Client: The target is the TrfB transcriptional repressor protein domain-containing protein from Methylococcaceae.
Target sequence: MADADFSRAYAMSPAPEIDNELFERVSRQLRRWSDRSIGVAKSIIIDGLSLSEAASKHDMSPQQANVIRARFVEKADKVRLESFMEREKPKRPNVELDAFKPEILILDEKGYTVEQIISFLAENNVIATATTIRNFLKGN
Starting nanobody: EVQLVESGGGLVQAGGSLGLSCSASGLTFRINAMGWYRQAPGKQREFVARITRRGSTDYADTVKGRFTISRDNAKNTVYLQMNSLKPEDTAVYYCSSVDYGGNQYWGQGTLVTVSS

A model of the two together, with the target as the first chain:
């Protein structure tokens, strides 16, 4: 059994709803899209026309209509994520480590171990785990 | 596997009424658009009615004011209430579902005959 069935099942998971409000928000961010392209996406996503019906209505191939629909959905996924991040804040701030960023990077560059970096931070009243330091170094 | 099963077809006299239903399985009914198409003998299949995921409806001009589409998401069922039937409404009626990919799925059809 090829992994294609798993990939197809994952891709076939129910897509989150794109209601009129989200559709309009996504459309406003697609500044370079023609009215025709927005119209094709609306015909499929909101109005429920098939690819063939939407393509015929907007004078294009079903393949082109599908590309447009897919790109609209991709943008919608990004807009949903952006909306979540505007509403919610990360609960794991790295404020204490950021204050020592130059020192941490210097110690790493000069070959000090993560455990030695932890010791340096502890001397400065900052408590960090090895995992936290490793992730901090990967991100910088 | 997607399955759409129509029921409610039959013989009815002109001016009469008939209700069709379509049970859906193997798809996410709540987020798909649902619809009805029909095909009269010797003619191409034509659009009759559509109901969107949010309940907005659209109708062919030939049936506006006489036909009503509705959906019951709890029962995964779409309905077509047909009133003031005319002989030209005689056709095989097909249930349809359209997902966000624009993929269209069809039922087997149910025959509606409207006699003079």
């Amino acid at each position: 059994m090829a992994d294609a069935d798993f990939s197809r099942a994952y891709a076939m998971s129910p897509a989150p709803e794109i209601d009129n409000e989200l559709f309009e928000r996504v459309s406003r961010q697609l500044r370079r899209w023609s009215d025709r392209s927005i119209g094709v996406a609306k015909s499929i996503i909101i109005d429920g026309l098939s690819l063939s019906e939407a393509a015929s209505k907007h004078d294009m191939s079903p393949q082109q209509a599908n590309v447009i629909r897919a790109r609209f959905v991709e943008k919608a996924d990004k807009v949903r994520l952006e909306s979540f991040m505007e509403r919610e804040k990360p609960k794991r701030p790295n404020v204490e480590l950021d204050a020592f960023k130059p020192e941490i990077l210097i110690l790493d560059e000069k070959g000090y171990t993560v455990e030695q970096i932890i010791s340096f931070l502890a001397e400065n009243n900052v408590i960090a785990t090895a995992t936290t330091i490793r992730n901090f170094l990967k991100g910088n | 596997e997607v399955q759409l099963v129509e029921s409610g077809g039959g013989l009815v006299q002109a001016g009469g009424s008939l209700g069709l239903s379509c049970s859906a399985s193997g798809l996410t009914f709540r987020i798909n658009a649902m619809g009805w198409y029909r095909q009269a003998p010797g003619k191409q299949r034509e659009f009759v009615a559509r109901i969107t995921r949010r309940g907005s409806t659209d109708y062919a001009d030939t049936v506006k004011g006489r036909f009503t589409i509705s959906r019951d998401n709890a029962k995964n069922t779409v309905y077509l209430q047909m009133n003031s039937l005319k002989p030209e409404d005689t056709a095989v009626y097909y249930c349809s579902s359209v997902d966000y990919g624009g993929n269209q799925y069809w039922g087997q059809g149910t025959l509606v005959t409207v006699s003079s």
Every structure and effect discussed here is computed, not measured: each effect rests on how a structure prediction model scores the interface.

Client: The first candidate carries Q104R, in CDR3 of the binder, counting residues straight along the chain. What did Q104 touch, and does the replacement help?

Consultant: The starting nanobody has no modelled pose reliable enough to say what Q104 touches. Q104R is predicted to be deleterious, so the starting sequence remains the current lead. R104 has no dependable pose either, so the contacts can't explain the result.

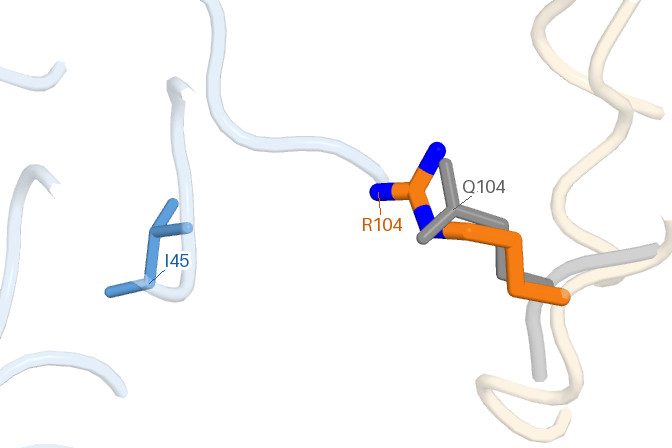
Close-up of Q104R beside the target's I45, with the old side chain gray, the new one orange and the target residue blue. The close-ups each come from a single predicted structure, whose polar contacts are dashed; the text goes by what most predictions agree on, which may be fewer bonds.

Client: Next is R54Q, in CDR2. Again, the old arginine has no trustworthy contacts. What happens when its charge is removed?

Consultant: R54Q is expected to enhance affinity and becomes the current lead. A usable pose now appears, in which Q54 lightly touches the target's I18, D19 and N20. Glutamine is uncharged but still polar, which may suit this mixed stretch, though without an earlier pose the comparison is limited.

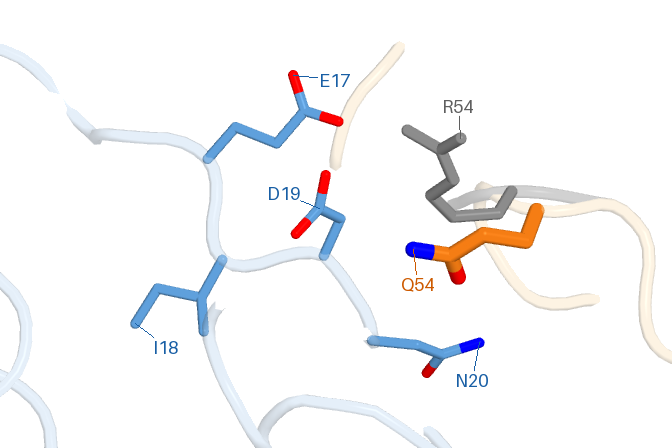
Close-up of R54Q with the target's E17, I18, D19 and N20.

Client: The next candidate makes three replacements together: L27F and F29S in CDR1, and D58Y in CDR2. None of the old residues holds a steady contact with the target. Is the set worthwhile?

Consultant: Yes, by a wide margin: the set is predicted to be strongly beneficial and is carried forward. The binder shifts on the target. Y58 now hydrogen-bonds to the target's D47 and packs against it, and the backbone of S29 bonds to the backbone of A15. Binder N32 reaches the backbones of I44 and I45, while R50 gives up a salt bridge with E53 for the backbone of D47. Replacing an acidic residue with tyrosine near acidic D47 probably removes a repulsion, but the three effects can't be separated here.

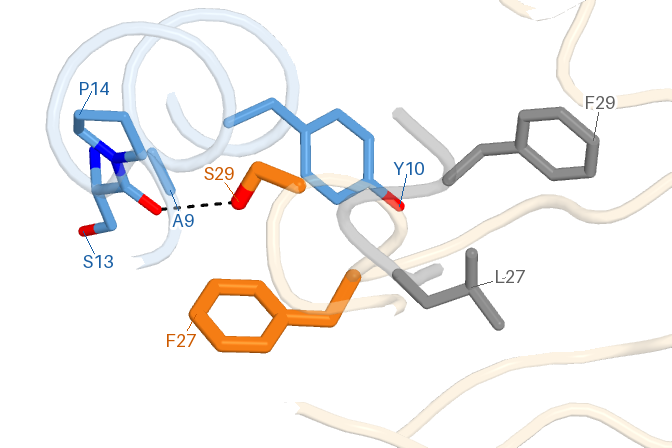
Close-up of L27F and F29S with the target's A9, Y10, S13 and P14.

Client: R53S shortens a CDR2 side chain that only grazes the target's E17. Does the current lead need that arginine?

Consultant: Apparently not. R53S is predicted to be neutral, and the current lead stays as it is. S53 hydrogen-bonds to E17, and the binder's R30 gains contacts with A15 and E17, but N32 loses its bond to the backbone of I45. These gains and losses may roughly cancel.

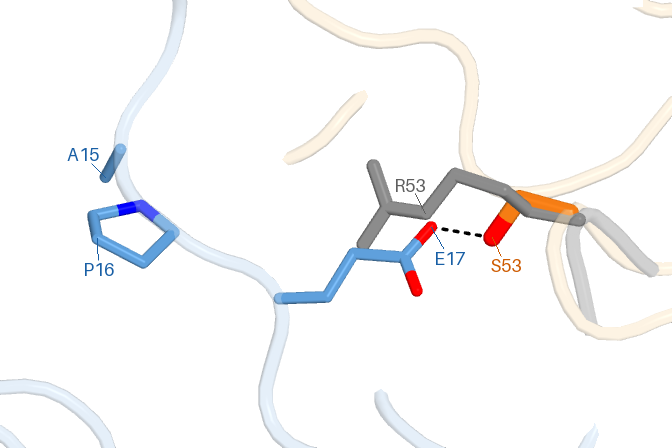
Close-up of R53S with the target's A15, P16 and E17.

Client: Another triple: T28R and R30L in CDR1, with Y58G in CDR2. T28 touches nothing steadily, R30 brushes the target's S13, P14 and A15, and Y58 bonds to and packs on D47. What does the candidate do?

Consultant: It is expected to reduce affinity, so none of the three is kept. R28 finds no steady contact, L30 keeps only a light touch on A15, and G58 loses D47 altogether. R50 regains its salt bridge with E53 but drops the backbone of D47. Glycine has no side chain to replace what tyrosine offered, a likely part of the loss, though the other two changes may contribute.

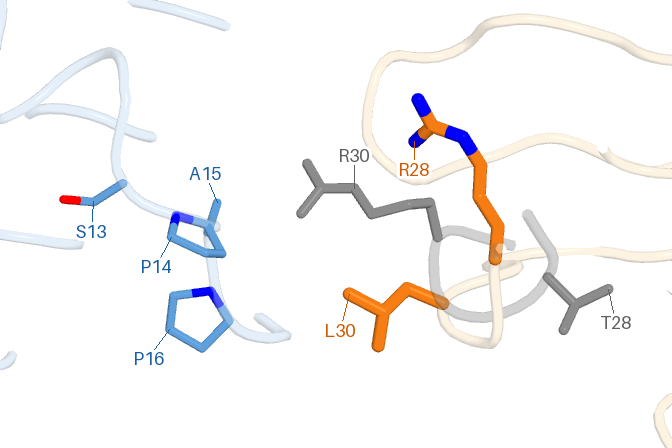
Close-up of T28R and R30L with the target's S13, P14, A15 and P16.

Client: N32S is a single replacement in CDR1. The asparagine side chain hydrogen-bonds to the backbones of the target's I44 and I45. Can a smaller polar residue do the same?

Consultant: The prediction is strongly deleterious, and N32 stays. S32 makes only slight contact with I44 and G48, and both hydrogen bonds are gone. V98 picks up packing on L49, which evidently doesn't compensate. Serine is probably too short for the job.

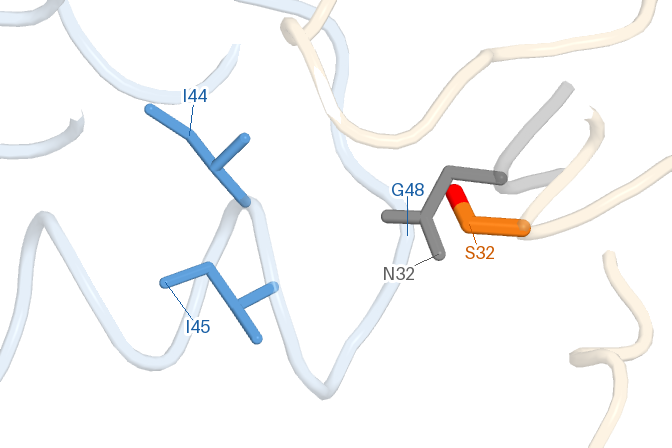
Close-up of N32S with the target's I44, I45 and G48.

Client: Then what about a longer side chain, N32Q? It keeps the amide group that bonds to I44 and I45.

Consultant: N32Q is also expected to reduce affinity, though less severely than serine, and the current lead is unchanged. Q32 keeps the bond to the backbone of I45 but loses the one to I44. The same chemistry on a longer arm seems to fit less well, so length appears to matter as well as polarity.

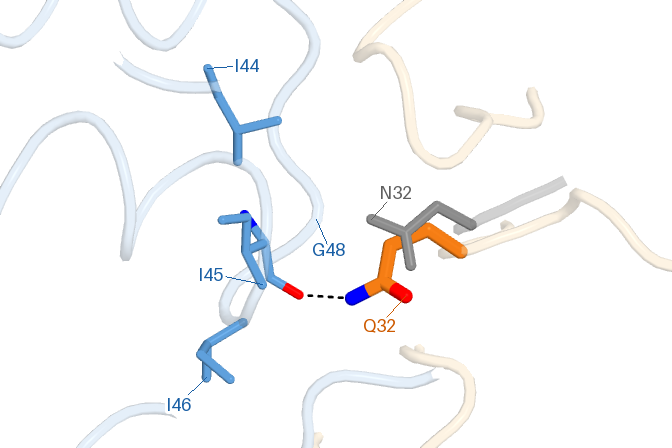
Close-up of N32Q with the target's I44, I45, I46 and G48.

Client: F27L restores the starting residue at one CDR1 position of the current lead. F27 has no steady contact with the target. Does the reversal matter?

Consultant: It makes no real difference: F27L is predicted to be neutral, and F27 is retained. L27 has no steady contact either. Both side chains are hydrophobic, and neither is clearly engaged, so the earlier triple's gain probably owes little to L27F.

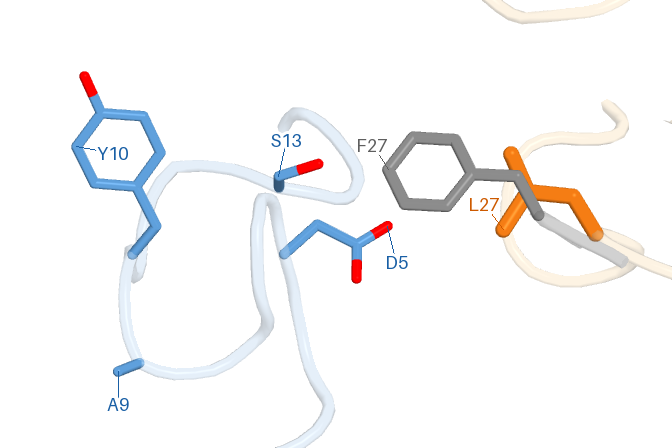
Close-up of F27L with the target's D5, A9, Y10 and S13.

Client: R50V removes a charge from CDR2. R50 hydrogen-bonds to the backbone of the target's D47 and packs on G48 and L49. Could a hydrophobic residue serve here?

Consultant: Not according to the model, which puts R50V as strongly deleterious; R50 remains. The variant has no reliable pose, so its new contacts can't be read. Valine is shorter and can't form the arginine's hydrogen bond, which is the likeliest reason.

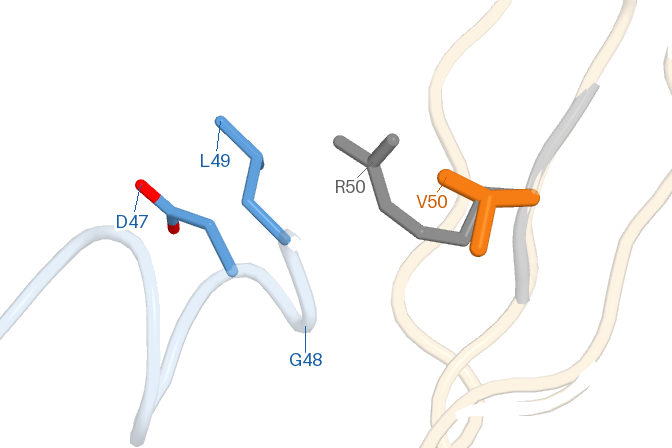
Close-up of R50V, laid onto the earlier design's pose, with the target's D47, G48 and L49.

Client: The next candidate combines A33Y in CDR1, T52V in CDR2 and G102L in CDR3. A33 packs on the target's G48, T52 packs on D47, and the backbone of G102 bonds to the backbone of L51. What is the combined effect?

Consultant: A large loss: the trio is expected to reduce affinity sharply, and the current lead stands. No dependable pose remains for any of the three. The bulkier side chains at 33 and 102 may crowd a close contact, but the candidate can't show which replacement does the damage.

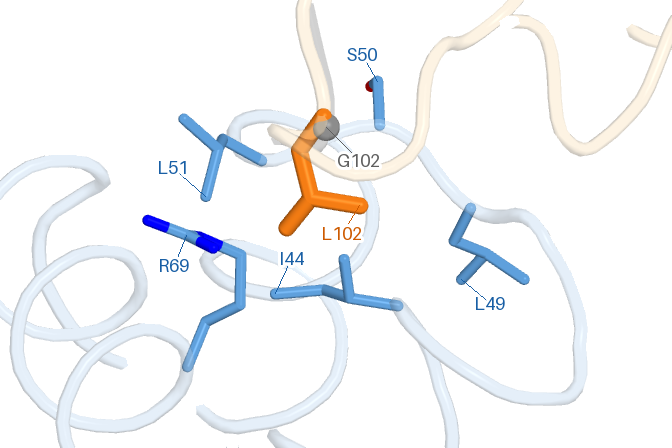
Close-up of G102L, laid onto the earlier design's pose, with the target's I44, L49, S50, L51 and R69.

Client: Back to position 50, with R50E. This puts a negative charge where the arginine bonds to the backbone of D47 and packs on G48 and L49. Is any charge acceptable?

Consultant: It seems not. R50E is predicted to be strongly deleterious and isn't adopted. Again no trustworthy pose emerges. The target's D47 and E53 are acidic, so a glutamate nearby probably meets repulsion where arginine was welcome.

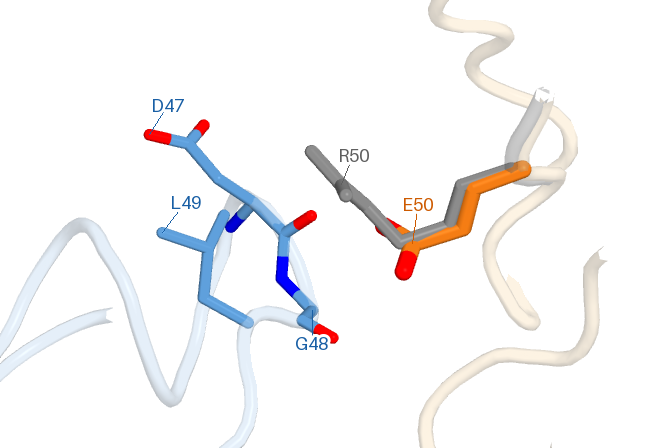
Close-up of R50E, laid onto the earlier design's pose, with the target's D47, G48 and L49.

Client: S29L places a larger, hydrophobic residue in CDR1, where the backbone of S29 bonds to the backbone of the target's A15. Does the loop tolerate it?

Consultant: The replacement is expected to reduce affinity greatly, so S29 is kept. The binder shifts, and L29 has no steady contact. N32 loses both backbone bonds, and Y58 no longer packs on D47. New contacts from V98 to G48, and from Y100 to I18 and I45, don't make up for this. Leucine's bulk may be what disfavors the earlier pose.

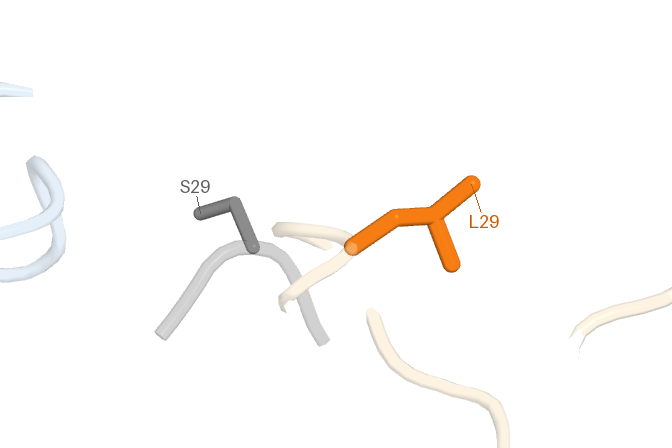
Close-up of S29L, with no target residue close enough to be drawn.

Client: R53G strips position 53 of its side chain. R53 only grazes the target's E17. Is there a cost?

Consultant: None of note: R53G is predicted to be neutral, and the current lead keeps R53. G53 still lightly touches E17 after a shift in pose. Q54 now packs on E17, while N32 loses its bond to I45. With serine also neutral here, this position seems to demand little of its side chain.

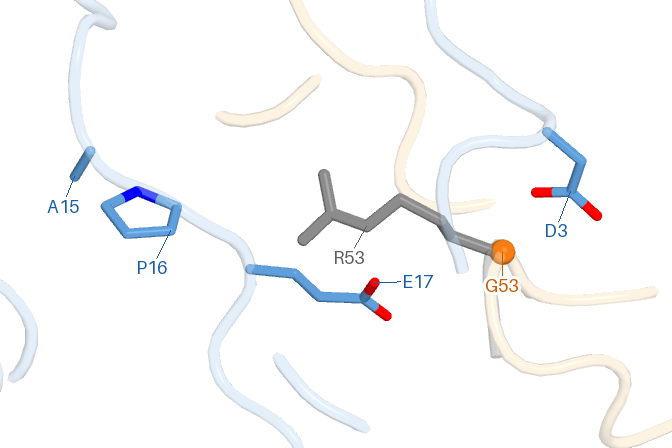
Close-up of R53G with the target's D3, A15, P16 and E17.

Client: Three more together: R50I and Y58H in CDR2, and G102Y in CDR3. R50 holds the backbone of the target's D47 and packs on G48 and L49, Y58 bonds to and packs on D47, and the backbone of G102 pairs with that of L51. How does this candidate fare?

Consultant: Very poorly: it is predicted to be strongly deleterious, and all three are dropped. The model gives no dependable pose. Losing the arginine is a plausible cause, since valine and glutamate also fail there, but the roles of H58 and Y102 remain unresolved.

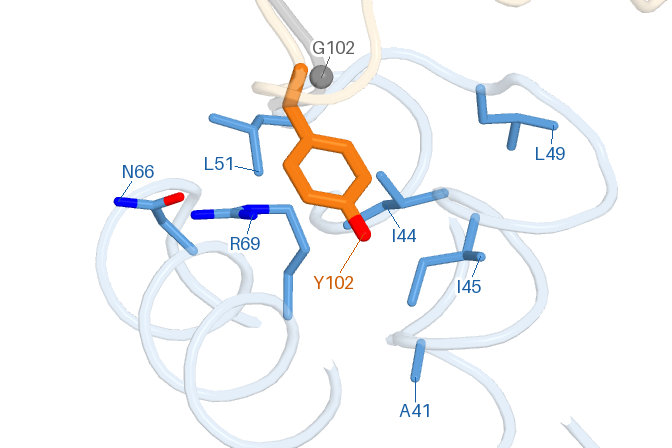
Close-up of G102Y, laid onto the earlier design's pose, with the target's A41, I44, I45, L49, L51, N66 and R69.

Client: N32T, T52H and Q54N arrive as a set. N32 bonds to the backbones of the target's I44 and I45, T52 packs on D47, and Q54 packs on D19. Do these polar substitutes preserve the interface?

Consultant: The set is expected to reduce affinity severely, so the current lead is unchanged. No reliable contacts can be assigned to the new residues. Threonine lacks asparagine's amide, which may cost the bonds at 32, though the other two could share the blame.

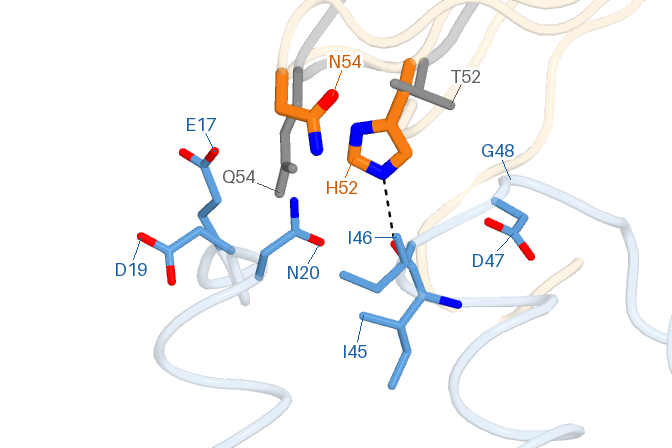
Close-up of T52H and Q54N with the target's E17, D19, N20, I45, I46, D47 and G48.

Client: Y100I changes the middle of CDR3. Y100 makes only slight contact with the target's P16 and R69. Is isoleucine a better match than an aromatic residue?

Consultant: Yes, Y100I is predicted to be beneficial and becomes the current lead. I100 now packs on A15. A compact hydrophobic side chain probably suits that small, nonpolar neighbor better than tyrosine does.

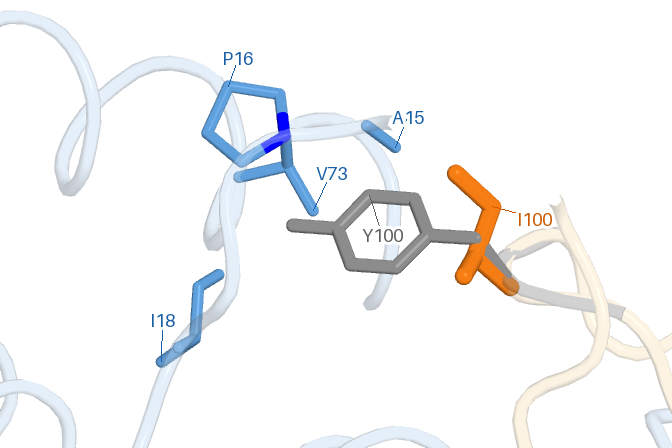
Close-up of Y100I with the target's A15, P16, I18 and V73.

Client: Working from that lead, the next candidate has R53P and Q54M in CDR2 plus G101P in CDR3. R53 skims the target's A15, P16 and E17, Q54 bonds to the backbone of I18 and packs on D19, and G101 lightly touches L51, N66 and R69. Does the set add anything?

Consultant: It adds contacts but is predicted to be strongly deleterious, so the current lead holds. P53 packs on M12, M54 packs on P14, and I31 and M34 also reach M12. P101 keeps the same light touches. Meanwhile, N32 loses I45, T52 loses D47, and I100 loses A15. Methionine can't replace glutamine's polar bond, one possible factor among three changes.

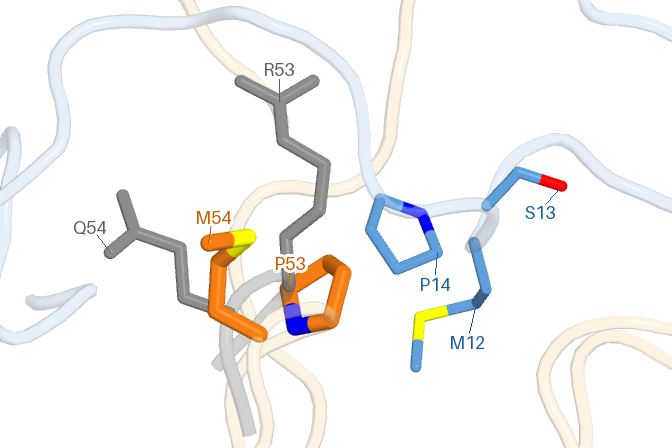
Close-up of R53P and Q54M with the target's M12, S13 and P14.

Client: A33L tests a larger residue in CDR1, where A33 packs on the target's G48. Is there room?

Consultant: Probably not. A33L is expected to reduce affinity by a large margin, and A33 stays. The variant has no dependable pose, but leucine's extra bulk against G48 is the likely problem.

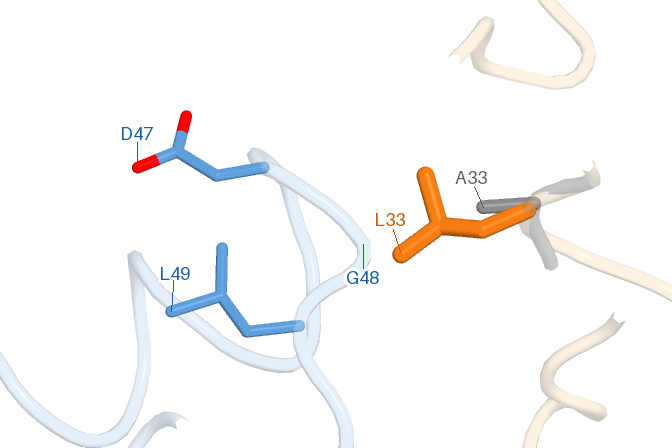
Close-up of A33L, laid onto the earlier design's pose, with the target's D47, G48 and L49.

Client: Which design is the overall best?

Consultant: The lead set by Y100I, which also carries R54Q, L27F, F29S and D58Y. It is predicted to be far better than the start, with a confident modelled interface.
Final sequence: EVQLVESGGGLVQAGGSLGLSCSASGFTSRINAMGWYRQAPGKQREFVARITRQGSTYYADTVKGRFTISRDNAKNTVYLQMNSLKPEDTAVYYCSSVDIGGNQYWGQGTLVTVSS

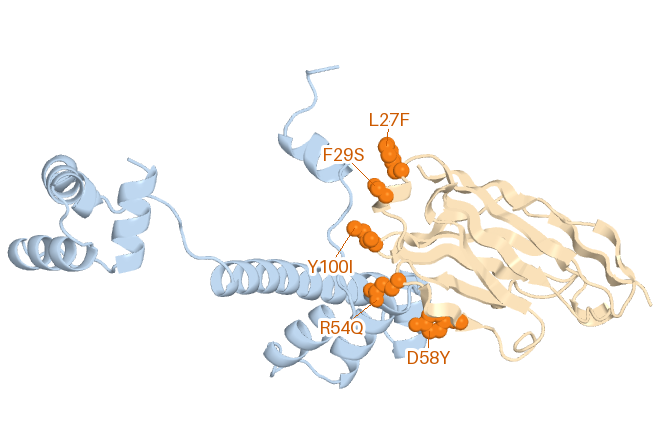
The whole final complex, with the target pale blue, the binder pale orange and the side chains that differ from the start as orange spheres.

Client: So what does this target want from a binder?

Consultant: The predictions favor a polar grip on the target's I44–L51 stretch. At 50, they favor arginine, which reaches the backbone of D47; valine and glutamate each fail alone. At 32, asparagine fits best, with serine and glutamine both worse. Position 33 should stay small, beside G48. Tyrosine at 58 bonds to D47, but its changes always came in groups, so its own share is uncertain. The same doubt covers T52 and G102, whose replacements failed only in company.

Around the target's M12–D19, a small residue at 29 is favored over leucine, an uncharged polar glutamine at 54 over arginine, and a compact hydrophobic isoleucine at 100 over tyrosine. Positions 27 and 53 are more forgiving: leucine at 27, and serine or glycine at 53, change little. Q104, which bonds to S50 in the final model, is better left than turned into arginine. Above all, avoid acidic residues facing D47 and E53, bulk at 29 and 33, and new hydrophobic contacts bought by giving up the polar ones.